User: The target is a thioesterase superfamily protein from Gammaproteobacteria, possibly one domain of it, and the binder is a nanobody.

Target: MSNATVLFEYPLEIRWGDMDALGHVNNVIYFRYFEQTRAAWLASIGEEGTINSADQGPLIITADATYLKPVVYPAQLLIRMLGEAPGRSSFVVRYEIFKRDDPETIYTTGSTKIVWADQKAGKSIPVPDHIRALLPKA

Starting nanobody: EVQLVESGGGLVQPGGSLTLSCAASGSKSKFGTLAWYRQAPGKKRELVAGIYLNNWLDYADSVKGRFTISRDNAKNSVYLQMNSLRAEDTAVYYCAVNGKRLGSYFHWGQGTLVTVSS

Where is the binding site?

Advisor: The nanobody sits against target strands carrying V6 to P11, L78 to L82 and R94 to F98, and the loop from R100 to E104. Numbering is sequential along each chain, with no antibody scheme. Nothing here is assayed: structures and effects on binding are all computed.

User: Binder L53 in CDR2 lies against target V6, L7 and E9, while Y105 in CDR3 has no lasting contact. Explain what L53F with Y105K does to binding.

Advisor: The pair greatly enhances predicted binding, and this variant becomes the parent, the design that edits are made on and judged against. F53 keeps the same partners and the backbone hydrogen bond to E9; K105 stays free. Binder W56 now touches target Y10, and binder N54 and L102 bond to the backbone of target E9 and A4, respectively. The ring may fit the strand better, but neither edit can be credited alone.

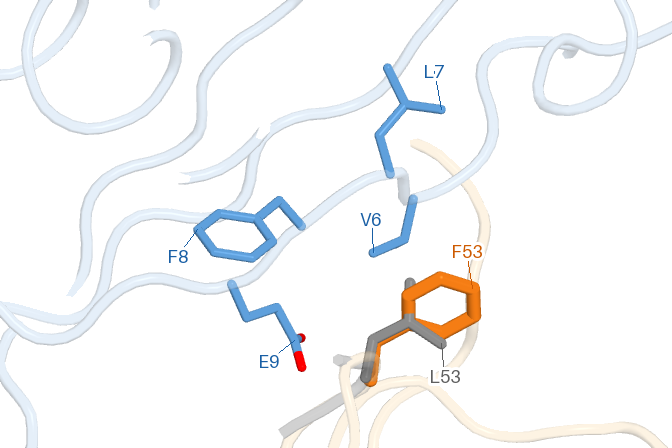
L53F beside target V6, L7, F8 and E9, with the old side chain gray, the new one orange and target residues blue. Throughout, dashed lines are the polar contacts of just the one model drawn; a bond that most other predictions lack is treated as absent in the text.

User: Y52 in CDR2 touches target E9, P11 and L78. If the binder carries Y52F, is binding expected to strengthen?

Advisor: No, it is predicted to weaken sharply, so Y52 stays. F52 loses P11, and the contacts that binder N54 and W56 make with target E9 and Y10 disappear. Only a hydroxyl is removed, so it may help seat CDR2, though it shows no hydrogen bond to the target.

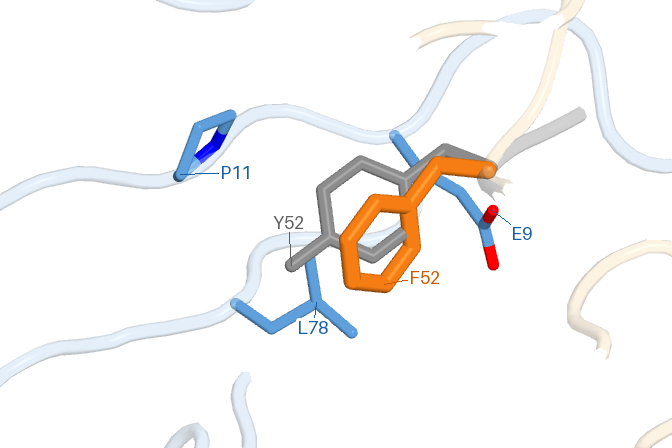
Y52F with target E9, P11 and L78.

User: F106 in CDR3 rests on target P103. Characterise the outcome of F106V.

Advisor: Modelled binding improves, and this is the new parent. V106 touches both P103 and E104, and binder Y37 adds a contact with target D101. A smaller side chain may let this target loop settle closer.

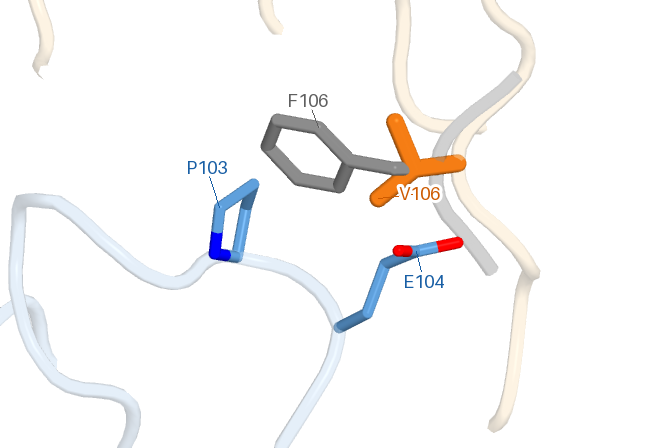
F106V with target P103 and E104.

User: G32 in CDR1 has no steady partner. Predict the consequence of G32S for target engagement.

Advisor: Probably no change, and the parent stands. S32 touches target V6 and hydrogen-bonds to E9 and R80, but other contacts go, including binder N54 with target E9 and binder V106 with target E104. Gains and losses may cancel.

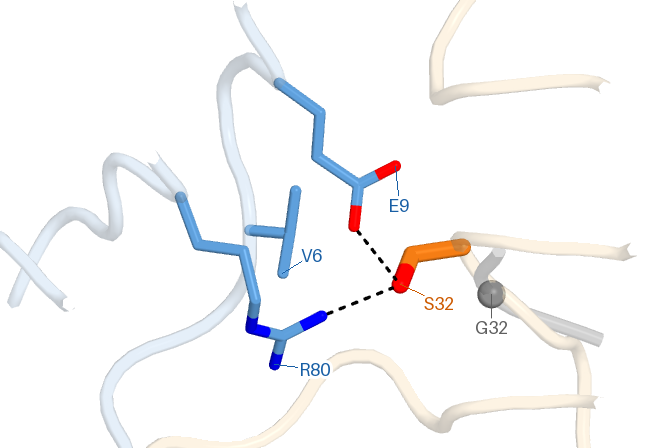
G32S with target V6, E9 and R80.

User: N98 in CDR3 only grazes target R80. What does N98R do?

Advisor: It enhances computed binding and is carried forward. Binder R98 lies along target R80 and F98 and hydrogen-bonds to the backbone of P103. The long side chain's packing and reach apparently outweigh having two positive charges close together.

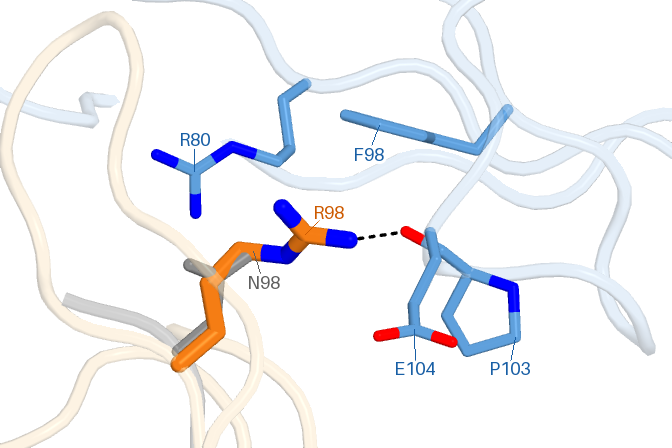
N98R with target R80, F98, P103 and E104.

User: K28 in CDR1 makes no regular contact, and W56 in CDR2 touches target P11 in this parent. Would K28L with W56I strengthen predicted binding?

Advisor: Yes, it is expected to strengthen, and both edits join the parent. I56 leans on target F8, binder D58 picks up P11, and L28 stays off the target. The compact isoleucine may suit the strand better, though its share cannot be separated from that of K28L.

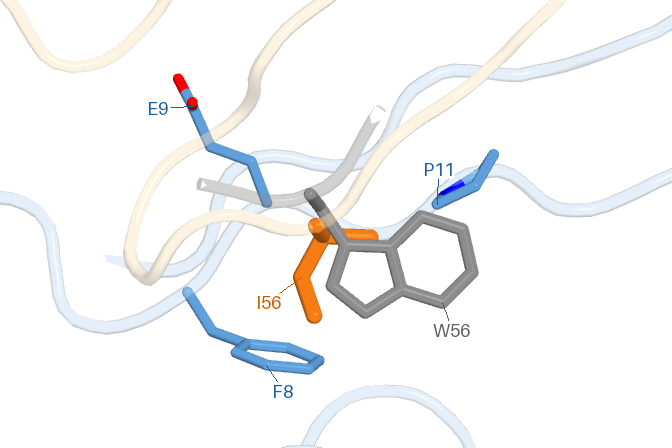
W56I with target F8, E9 and P11.

User: T33 in CDR1 hydrogen-bonds to target E9, and K100 in CDR3 lies on target V6, bonded backbone to backbone. How would you characterise T33S with K100R?

Advisor: Predicted binding is essentially unchanged, so neither is kept. S33 only brushes E9, while the new arginine preserves both V6 contacts, plausibly because a backbone bond depends little on the side chain.

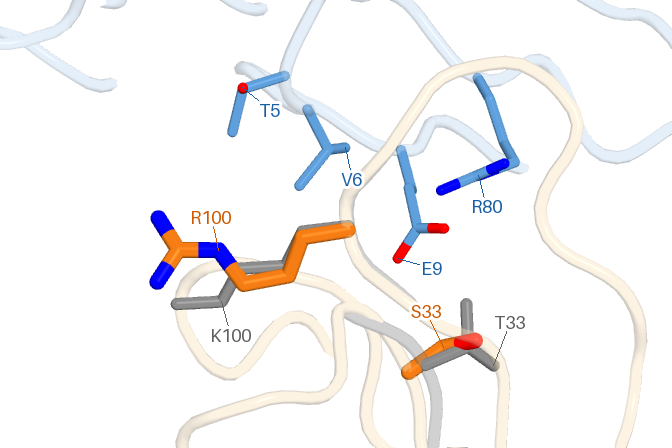
K100R and T33S with target T5, V6, E9 and R80.

User: R101 in CDR3 skims target N3, A4, T5, R80 and L82. What do you predict for R101H?

Advisor: Probably no change in engagement, and R101 remains. Histidine skims the same residues except N3. Such light contacts likely contribute little.

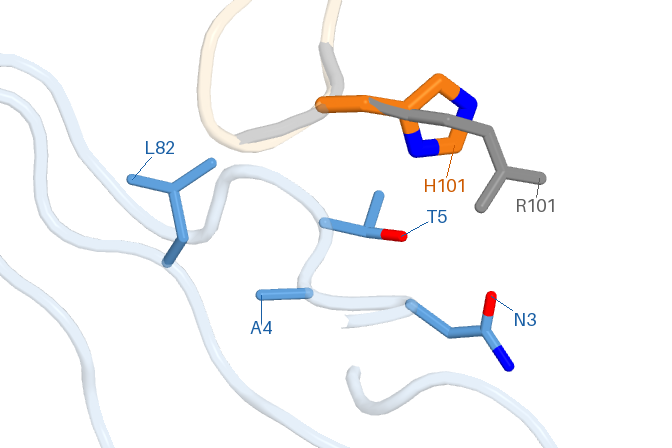
R101H with target N3, A4, T5 and L82.

User: Binder G32 now grazes target V6 and E9, and binder R101 has those same light contacts. Explain the effect of G32S with R101S.

Advisor: The pair leaves modelled binding about the same and is not retained. S32 again bonds to target E9 and R80, and S101 remains peripheral. Binder L102 loses its backbone bond to target A4, which may offset the gain.

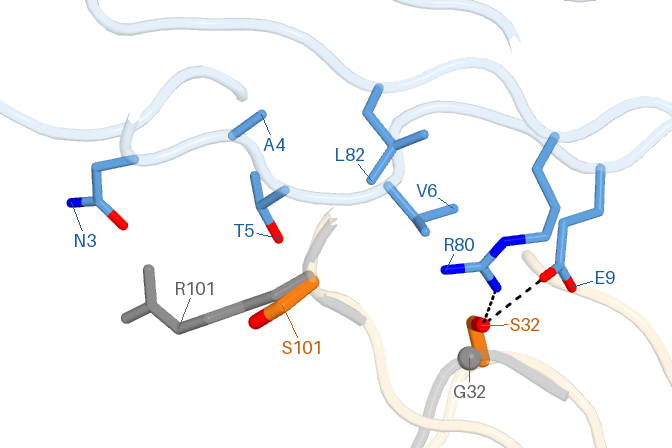
R101S and G32S with target residues including A4, V6, E9 and R80.

User: S29 in CDR1 has no stable contact. With S29L, would computed binding get stronger?

Advisor: No, it is predicted to stay about level, and the parent holds. Leucine finds no partner either, presumably lying too far from the target.

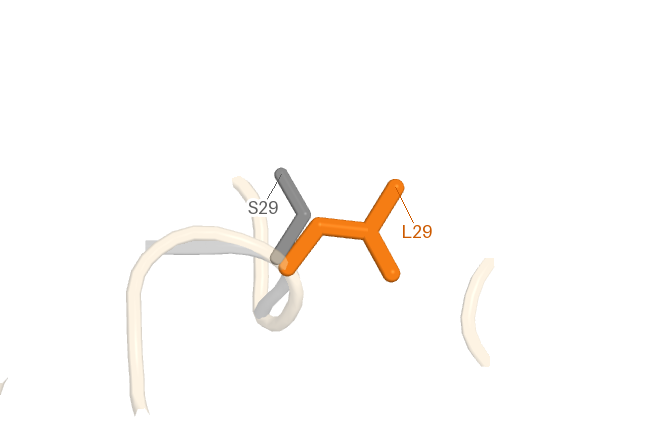
S29L, with no target residue close enough to draw.

User: Binder R98 contacts target R80 and F98 and bonds to the P103 backbone. Characterise R98Y.

Advisor: Predicted binding is impaired, so arginine stays. Y98 keeps the hydrogen bond and rests on P103, but gives up R80 and F98, while binder V106 loses P103. The rigid ring seems unable to follow arginine's path, and removing the like charge does not compensate.

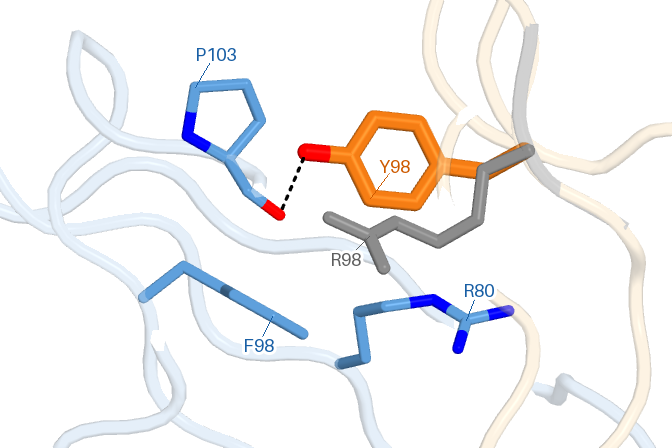
R98Y with target R80, F98 and P103.

User: N55 in CDR2 makes no persistent contact. Predict what N55D means for engagement.

Advisor: Probably no difference, and the edit is dropped. D55 also stays clear of the target, so its charge likely has little to act on.

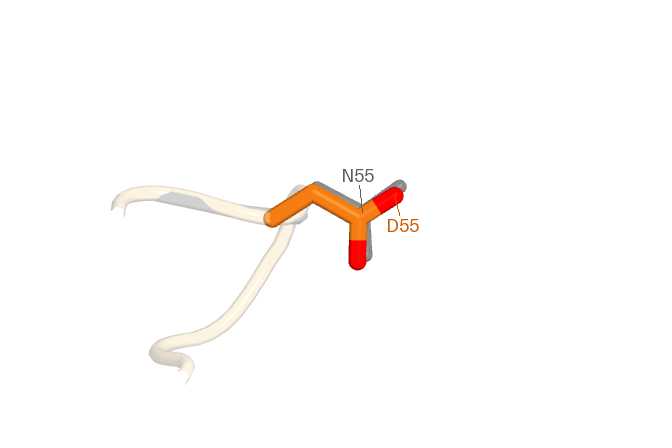
N55D, with no target residue near enough to show.

User: Binder G32 lightly touches target V6 and E9, and binder T33 bonds to E9. What does G32T with T33I do?

Advisor: It leaves computed binding much as it is, and the parent stays. T32 meets V6 and bonds to target E9 and R80, while I33 touches E9 without a hydrogen bond. The bond to E9 may simply shift between neighbours.

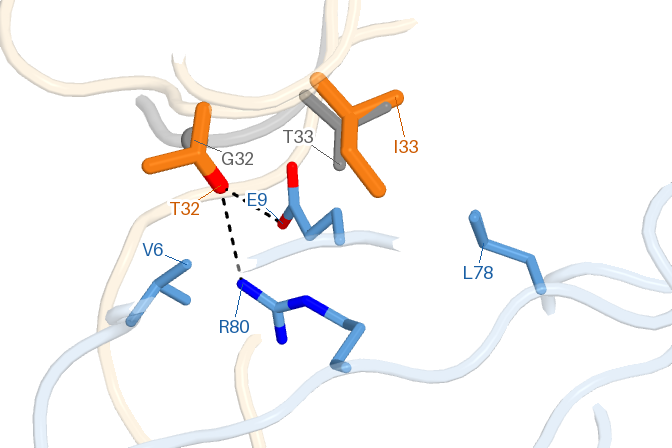
G32T and T33I with target V6, E9, L78 and R80.

User: Neither K30 in CDR1 nor N55 in CDR2 holds on to the target. Would a variant with K30D and N55D be expected to bind more strongly?

Advisor: No, predicted binding is similar, and neither edit is adopted. Both aspartates lack steady partners, which may explain the tolerance. Binder Y59 loses its backbone bond to target R100 without evident cost.

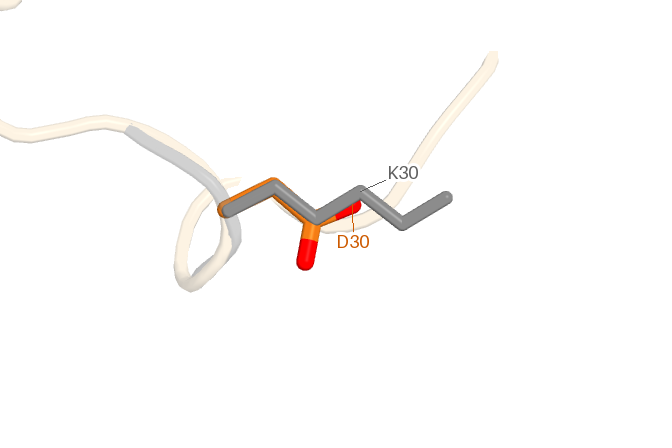
K30D, with no target residue within drawing range.

User: Binder R98 spans target R80, F98 and the P103 backbone. Characterise the outcome of R98G.

Advisor: Modelled binding is impaired, and R98 is retained. Glycine makes no lasting contact, and neighbouring binder G99 loses its backbone bond to R80. As with tyrosine, losing the packing against R80 and F98 is a likely cause, and the loop may also loosen.

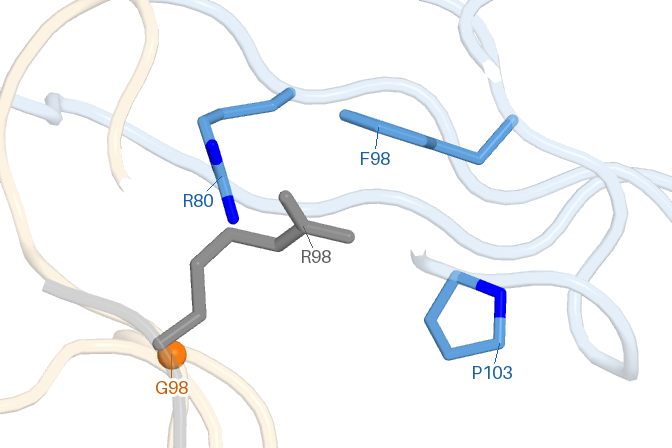
R98G with target R80, F98 and P103.

User: Binder F53 covers target V6, L7 and E9, with a backbone bond to E9. Predict the consequence of F53H.

Advisor: Engagement probably stays the same, and the parent keeps F53. Histidine preserves all those contacts, suggesting that a more polar ring serves equally well.

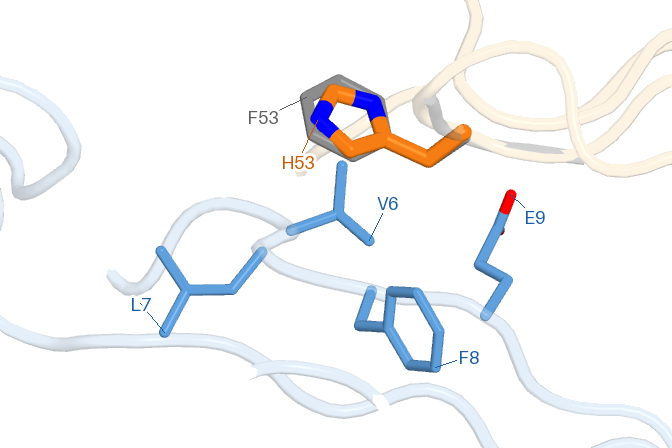
F53H with target V6, L7, F8 and E9.

User: Which design comes out best overall?

Advisor: The current parent, carrying K28L, L53F, W56I, N98R, Y105K and F106V. It is predicted to bind far better than the start, with a confidently modelled interface.

Its sequence: EVQLVESGGGLVQPGGSLTLSCAASGSLSKFGTLAWYRQAPGKKRELVAGIYFNNILDYADSVKGRFTISRDNAKNSVYLQMNSLRAEDTAVYYCAVRGKRLGSKVHWGQGTLVTVSS

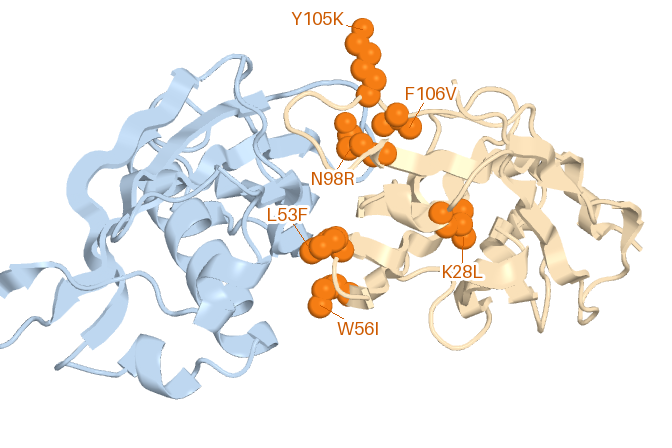
The whole final complex, with the target pale blue, the binder pale orange and side chains that differ from the start as orange spheres.

User: What does this target want from a binder?

Advisor: Along the target strand from V6 to P11, the predictions favor tyrosine at binder position 52 and accept either phenylalanine or histidine at 53. F53 and I56 both belong to improved variants, though each arrives with a second edit.

In CDR3 they favor arginine at 98, reaching across target R80 and F98 to P103, and a small hydrophobic valine at 106 against target P103 and E104. Binder G99, K100, L102 and G103 supply backbone hydrogen bonds. Binder Y37, L47 and W108 line the target loop, with salt bridges from binder R45 to target E104 and from binder D58 to target R100, though no variant tests those five positions.

The predictions argue against removing the hydroxyl of binder Y52, putting tyrosine or glycine at 98, or keeping the bulky phenylalanine at 106. Extra hydrogen bonds from position 32 and the edits at peripheral positions 29, 30, 55 and 101 bring no expected gain.